The target is coenzyme PQQ synthesis protein D (PqqD) from Cytobacillus firmus.

Target sequence: MESLRKETKIQINDDVYISRNDHNQLIILNLNTSMYFGLDSVGAVFWEYIKKHENVNAIINQLIQHFNVGEPIIRKDLENLVTQLKNKELVKIVN

Starting minibinder sequence: SASESPEDREWRISYRASPAGAERLREIARELQEIEAASGEELSNEEKSRRIIRVLAEAAKRGELDELFGASAMSPAERRAYEFLKRFLLEKAR

Co-folded model of the target and the binder:
């Protein structure tokens, strides 16, 4: 599992394409590697904040506000998701 | 939900398509490049996303996804990710 520092940035890789359905579920596809990743509605919110915010600190703060859940739970979920996304070459970690 | 722990949350995991599926994805990539060349304008990520999903959704409607993705050879985790993708694509095809 990736340990994410406050200043760490998470960048979406090239050739990543996204579709959202009416249930706020996502498909994320890397056309270069033929890898895809599906997210339920909670994961979709995590993805949107990863895409939108500059660094892990900003992402975590927004997720805490959105879900009204403490940092340890949010951090563990974020680190788990980012680890899986990185392993599928959908994102990279920039320290 | 906000109360779920990381170990209880199911993230969907993808894997590489079959050789036929990979060839189909390369064809889609080539078609996008041809569109850009013909127009002289780069398609947005959103437009490319719509076109990619439309092609896959039509394949789902035609019953072609299982062979393209090699469904018979999938592990349980791959199967869960694939079933999510298949349902998603069938919904888009409606």
């Amino acid at each position: 599992m990736e340990s994410l520092r406050k200043e760490t940035k998470i960048q979406i890789n090239d050739d990543v394409y996204i579709s959202r359905n009416d249930h706020n579920q996502l498909i994320i596809l890397n056309l270069n590697t033929s890898m895809y990743f599906g997210l339920d509605s909670v994961g979709a919110v995590f993805w949107e904040y990863i895409k939108k915010h500059e660094n892990v600190n900003a992402i975590i703060n927004q997720l805490i506000q959105h879900f009204n859940v403490g940092e340890p739970i949010i951090r563990k979920d974020l680190e788990n998701l980012v680890t899986q996304l990185k392993n599928k070459e959908l994102v990279k970690i920039v320290n | 939900s906000a109360s779920e722990s990381p170990e209880d949350r199911e993230w969907r995991i993808s894997y590489r398509a079959s050789p036929a599926g990979a060839e189909r994805l390369r064809e889609i990539a080539r078609e996008l490049q041809e569109i850009e060349a013909a127009s002289g304008e780069e398609l947005s990520n959103e437009e490319k996303s719509r076109r990619i999903i439309r092609v896959l959704a039509e394949a789902a409607k035609r019953g072609e996804l299982d062979e393209l993705f090699g469904a018979s050879a999938m592990s349980p985790a791959e199967r869960r990710a694939y079933e999510f993708l298949k349902r998603f694509l069938l919904e888009k095809a409606r």

All structures and effects described here came from a structural model and remain unverified predictions.

The first step, p.Phe69Met/p.Lys92Arg, came out behind the starting design in the prediction. The binder's Phe69 had rested against target Tyr36, which methionine only grazed. Arg92 kept the lysine's hydrogen bond to the backbone of target Arg20 and traded packing on Asn21 for a bond to Ser19. Either change could have been responsible, and the starting design remained the parent.

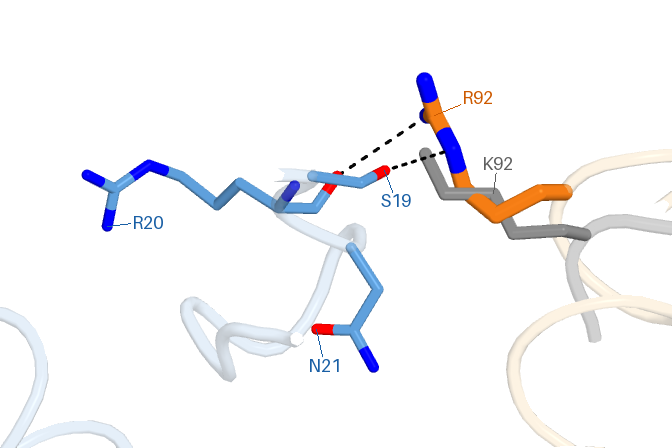
Position 92 in p.Lys92Arg, with the old side chain gray, the new one orange, and target Ser19, Arg20 and Asn21 blue. The close-ups each come from a single predicted structure, whose polar contacts are dashed; the text follows the consensus of the predictions, so the two can differ.

With p.Ile13Tyr/p.Ser14Ala, in the binder's strand, the prediction came out level and the parent was kept. Tyrosine reached target Gln84, where isoleucine had only brushed Tyr36 and Phe37. Alanine still lay against target Phe37 but lacked the serine's hydrogen bonds to Tyr36 and Lys88, so a gain may have offset a loss.

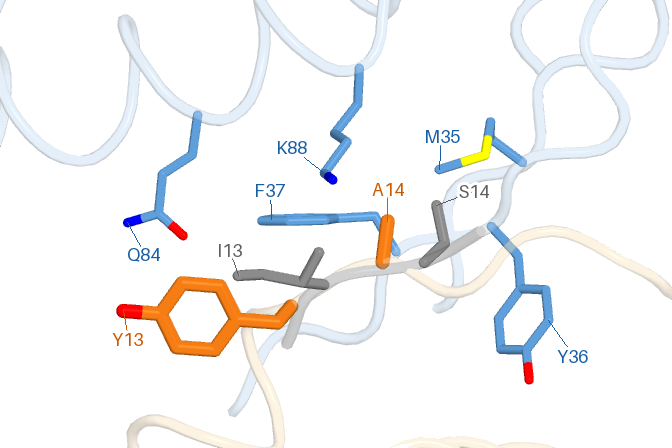
The p.Ile13Tyr/p.Ser14Ala pair near target Tyr36, Phe37, Gln84 and Lys88.

The pair p.Ala81Leu/p.Leu85Asp, in the fourth helix, came out far behind. The model could no longer place the binder reliably. Leu85 had packed against target Ile27 and Tyr36, a largely nonpolar patch where a carboxylate would be costly to bury, although the added bulk at binder position 81 may also have interfered.

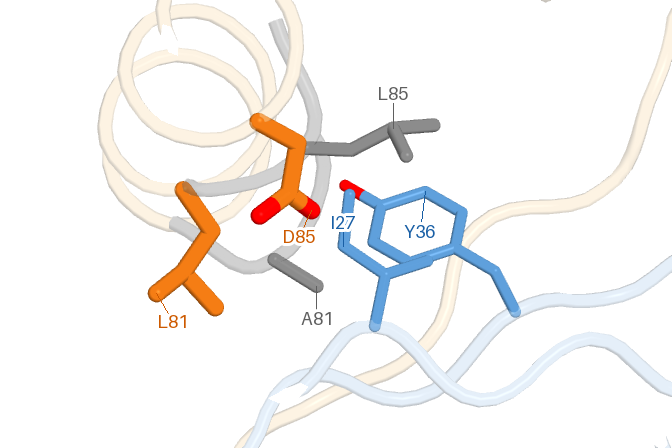
The p.Ala81Leu/p.Leu85Asp pair with target Ile27 and Tyr36.

In the second helix, p.Asn45Asp left the design behind in the prediction. Asparagine had hydrogen-bonded to the backbone of target Val16 and packed on Tyr17, whereas aspartate scarcely met that ring. The two side chains have nearly the same shape, which suggested that negative charge was unwelcome here.

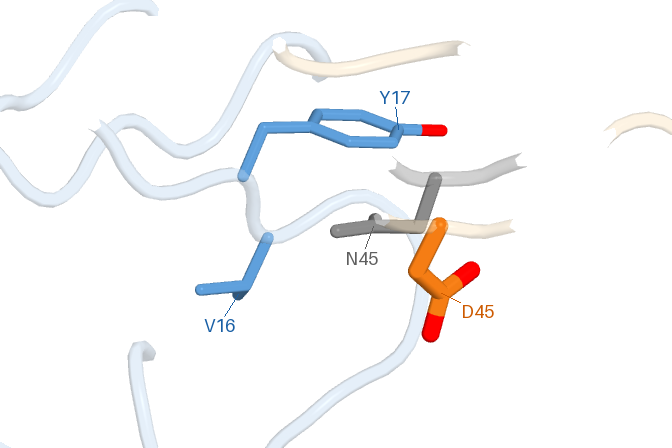
The p.Asn45Asp site beside target Val16 and Tyr17.

Next, p.Glu4Arg/p.Ile52Phe also came out behind. Binder position 4 went from a glancing contact with target Ile73 to no lasting one. Phe52 kept target Leu31 but exchanged Tyr17 for Leu29, while binder Leu25 and Asn45 each lost an interaction. The larger ring may have displaced its neighbors, though it was not tested alone.

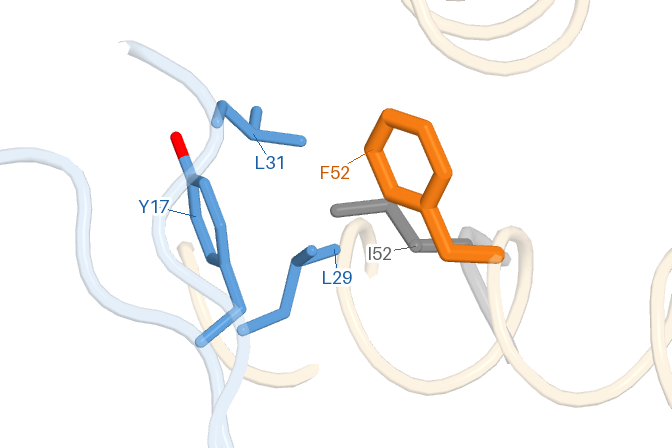
The p.Ile52Phe site among target Tyr17, Leu29 and Leu31.

The substitution p.Arg12Gln came out even with the parent and was not kept. Both residues packed on target Gly38 and paired with it backbone to backbone, an interaction that does not require a particular side chain.

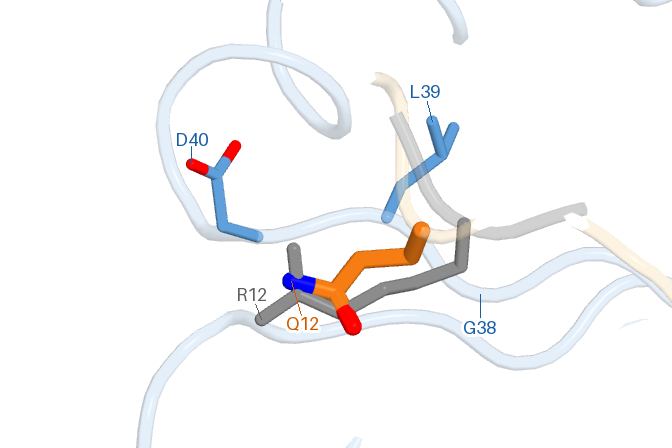
The p.Arg12Gln site next to target Gly38, Leu39 and Asp40.

The prediction put p.Ser14Asn/p.Leu25Val behind the parent. Asparagine lost the serine's hydrogen bonds and its packing on target Phe37, only skimming Gln84 and Lys88. In the binder's first helix, the shorter valine held target Leu31 but no longer reached Ser34. Both sites lost contact, so neither could be singled out.

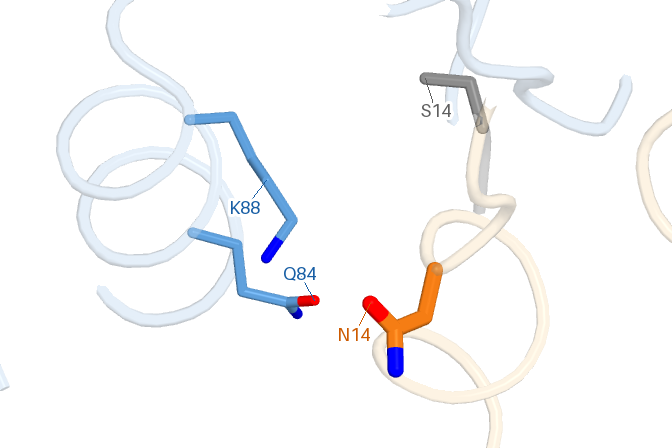
The p.Ser14Asn site near target Gln84 and Lys88, with the old binder overlaid on the new pose.

With p.Tyr15Leu, the design came out far ahead in the prediction and became the new parent. Tyrosine had made only faint contact with target Ser34, Met35 and Tyr36. Leucine packed on Tyr36 and paired with its backbone. Binder Ile53 also gained target Ile27, although a few contacts elsewhere lapsed. The smaller side chain probably let the binder's strand settle against the target's, as neighboring strands do in a β-sheet.

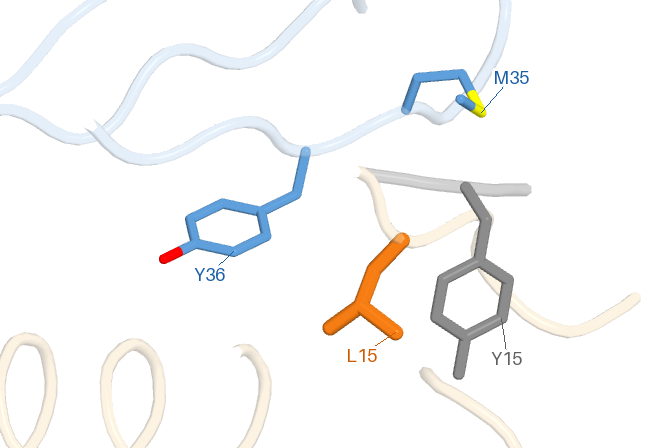
The p.Tyr15Leu site against target Met35 and Tyr36.

The step p.Ala17Tyr/p.Glu91Arg came out far behind this parent. The new tyrosine kept the backbone pairing with target Ser34 and added packing on Ser34 and Met35, but binder Leu25 and Ile52 lost some of their own. Arginine gave up the glutamate's hydrogen bond to target His23 and found no stable partner. Crowding, the charge reversal or both could have contributed.

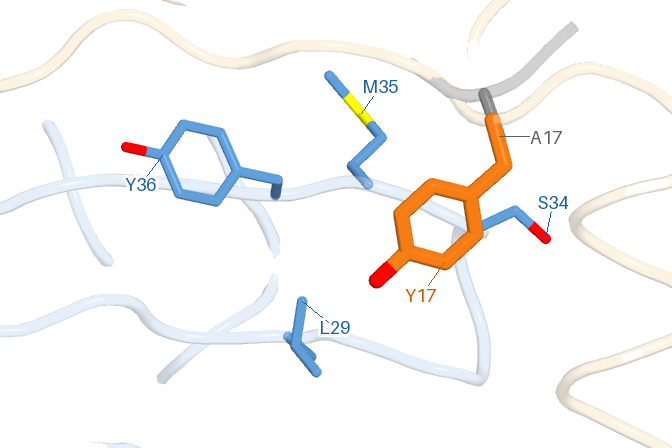
The p.Ala17Tyr site with target Leu29, Ser34, Met35 and Tyr36.

Two earlier substitutions were then combined as p.Arg12Gln/p.Ile13Tyr, which came out ahead and was carried forward. Gln12 kept the packing on target Phe37 and Leu81, left Gln84 and hydrogen-bonded to Asn80. The backbone pairing with target Gly38 passed from binder position 12 to 13, where isoleucine had made little contact, and binder Trp11 gained a backbone bond to target Asp40. The strand pairing thus appeared to lengthen. Both substitutions had featured in level steps before Leu15 arrived, so their benefit may have depended on it or on each other.

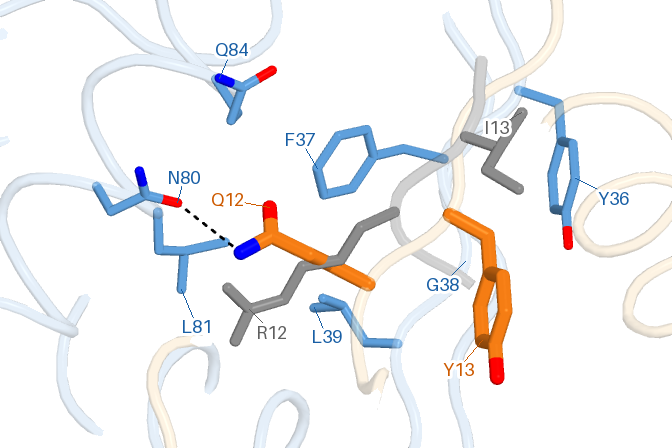
The p.Arg12Gln/p.Ile13Tyr pair with target Phe37, Gly38, Asn80 and Leu81.

Against the new parent, p.Trp11Phe/p.Leu25Val came out far behind in the prediction. The binder's loop residue Trp11 had lain against target Leu39, Asp40, Val42, Gly43 and Leu81. Phenylalanine made only weak contacts there and lost the backbone bond to Asp40, while valine let go of target Leu29 and Ser34. Both replacements were probably too small for their sites.

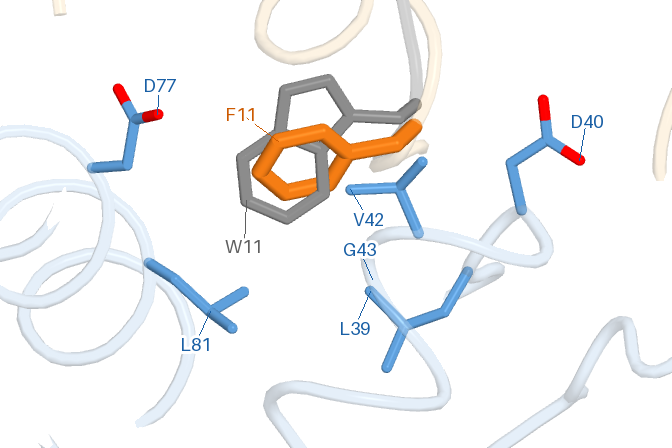
The p.Trp11Phe site among target Leu39, Asp40, Val42, Gly43 and Leu81.

The prediction for p.Asn45Ile came out level, leaving the parent in place. Isoleucine could not hydrogen-bond to target Val16 but still packed on Tyr17. The bond therefore seemed dispensable, and aspartate's earlier deficit more likely reflected its charge or poorer packing.

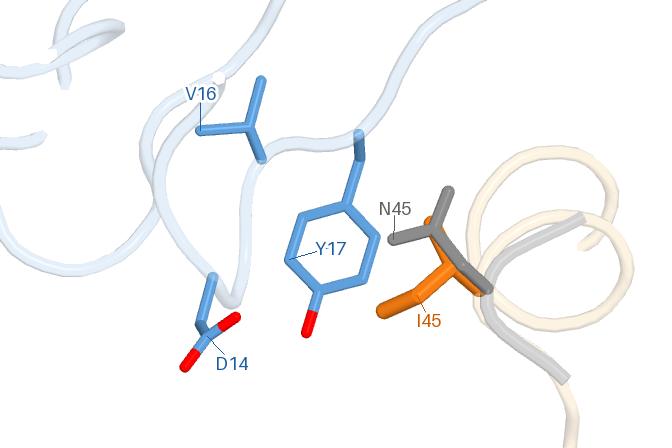
The p.Asn45Ile site near target Asp14, Val16 and Tyr17.

Returning a ring to the strand with p.Leu15Phe put the design behind. Phenylalanine retained the backbone pairing and packing with target Tyr36, so its own contacts did not explain the result, although target Ile27 exchanged binder Ile53 for Phe84. Together with the original tyrosine, this suggested that the site suited leucine better than an aromatic ring.

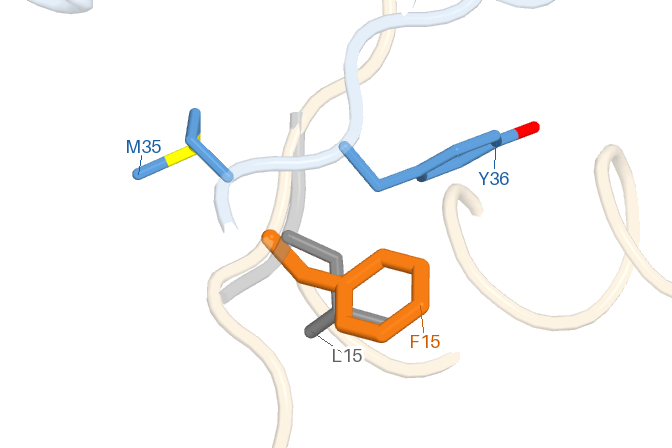
The p.Leu15Phe site beside target Met35 and Tyr36.

The pair p.Glu4Asp/p.Phe88Tyr came out neither ahead nor behind and was set aside. Aspartate lost the glutamate's contact with target Asp77. In the fourth helix, Phe88 had packed on target Ser19 to Asn21 and Gln25 to Ile27. Tyrosine kept all of these but Leu26 and added hydrogen bonds to Ser19, Arg20 and Asn21, which may only have repaid the cost of taking its hydroxyl out of water.

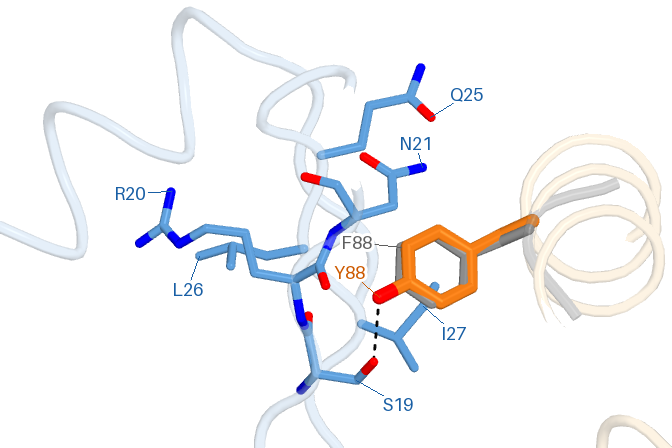
The p.Phe88Tyr site with target Ser19, Arg20, Asn21 and Ile27.

With p.Tyr13Gln, the design came out behind in the prediction. Glutamine kept the backbone pairing with target Gly38 but not the packing, and binder Trp11 lost its hold on target Asp40. Glycine leaves an open surface that a flat ring can cover, which may have steadied this end of the strand.

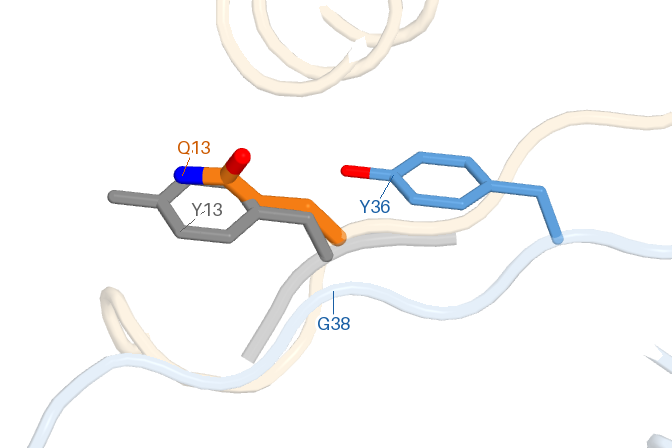
The p.Tyr13Gln site near target Tyr36 and Gly38.

The substitution p.Phe88Trp likewise came out behind. Tryptophan kept all the phenylalanine's partners and added a hydrogen bond to target Ser19. Elsewhere, however, binder Trp11 lost its backbone bond to target Asp40 and its packing on Gly43, and binder Gln12 left target Phe37. The bulkier ring may have shifted the whole binder.

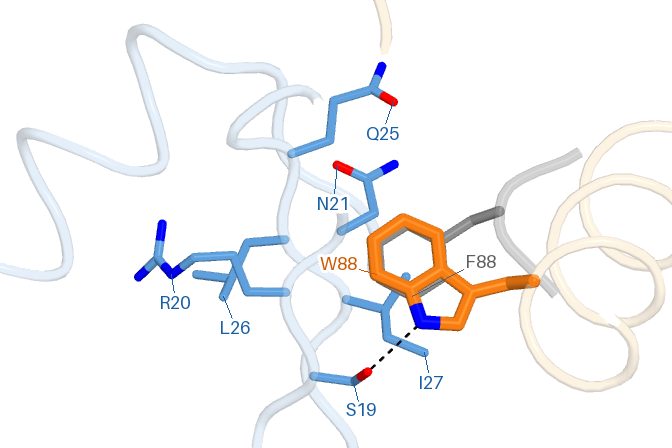
The p.Phe88Trp site with target Ser19, Asn21, Gln25 and Ile27.

In the next step, p.Ala17Gln/p.Leu85Lys came out far behind, and the model found no dependable binding arrangement. Binder Ala17 had paired with target Ser34, and Leu85 had covered target Ile27 and Tyr36. Charges of both signs at position 85 had now accompanied this result, pointing to a need for a nonpolar residue, although neither was tried alone.

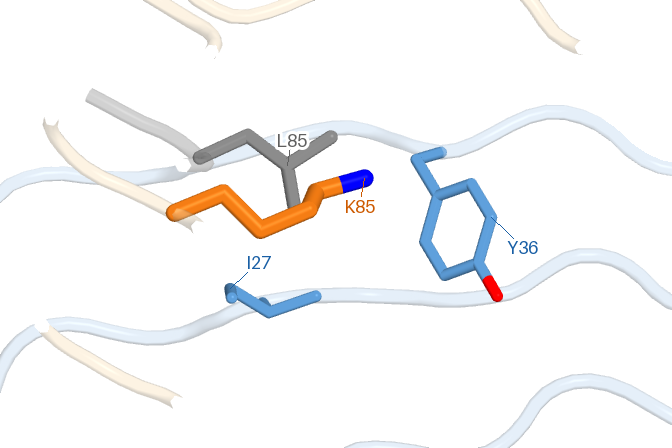
The p.Leu85Lys site with target Ile27 and Tyr36.

The substitutions p.Glu4Asp/p.Ser49Ala came out on a par with the parent and were not retained. Asp4 again had no lasting contact. In the second helix, alanine replaced the serine's hydrogen bond to the backbone of target Ile18 with packing on Tyr17, and binder Asn45 lost its bond to target Val16. These polar contacts apparently mattered little.

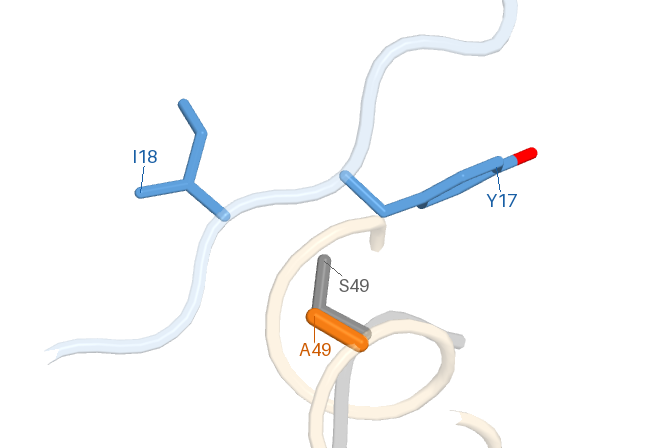
The p.Ser49Ala site beside target Tyr17 and Ile18.

The best design overall carried p.Arg12Gln/p.Ile13Tyr/p.Tyr15Leu. It came out far ahead of the starting design in the prediction, with a confidently modelled interface.

Final sequence: SASESPEDREWQYSLRASPAGAERLREIARELQEIEAASGEELSNEEKSRRIIRVLAEAAKRGELDELFGASAMSPAERRAYEFLKRFLLEKAR

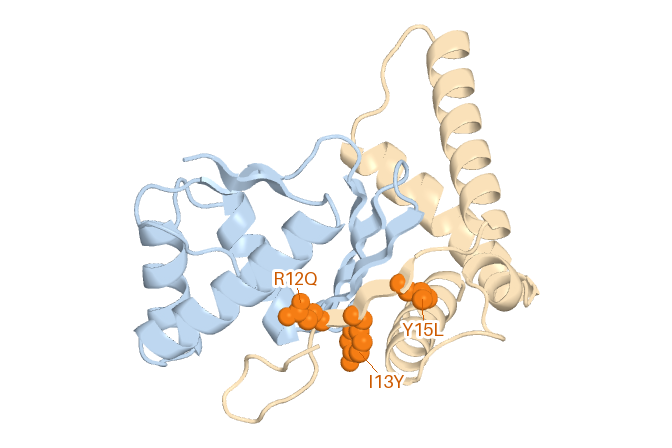
The final complex, with the target pale blue, the binder pale orange and the substituted side chains as orange spheres.

For this target, the predictions favored a binder strand paired along target Ser34 to Asp40 through the backbones of binder positions 11, 13, 15 and 17. The clearest preferences were leucine rather than an aromatic residue at 15, against target Tyr36, and tyrosine at 13, over target Gly38. Paired substitutions further supported a large tryptophan at 11, glutamine at 12 and a small residue at 17.

Around the strand, the predictions favored nonpolar packing from the binder's helices: Leu25 and Ile52 on target Leu31, Leu85 on target Ile27 and Tyr36, and phenylalanine or tyrosine at 88 near target Ser19. Positions 45 and 49 tolerated the loss of their hydrogen bonds. The changes to avoid were aspartate at 45, tryptophan at 88 and, on less direct evidence, a charge at 85 or a shorter side chain at 11 or 25.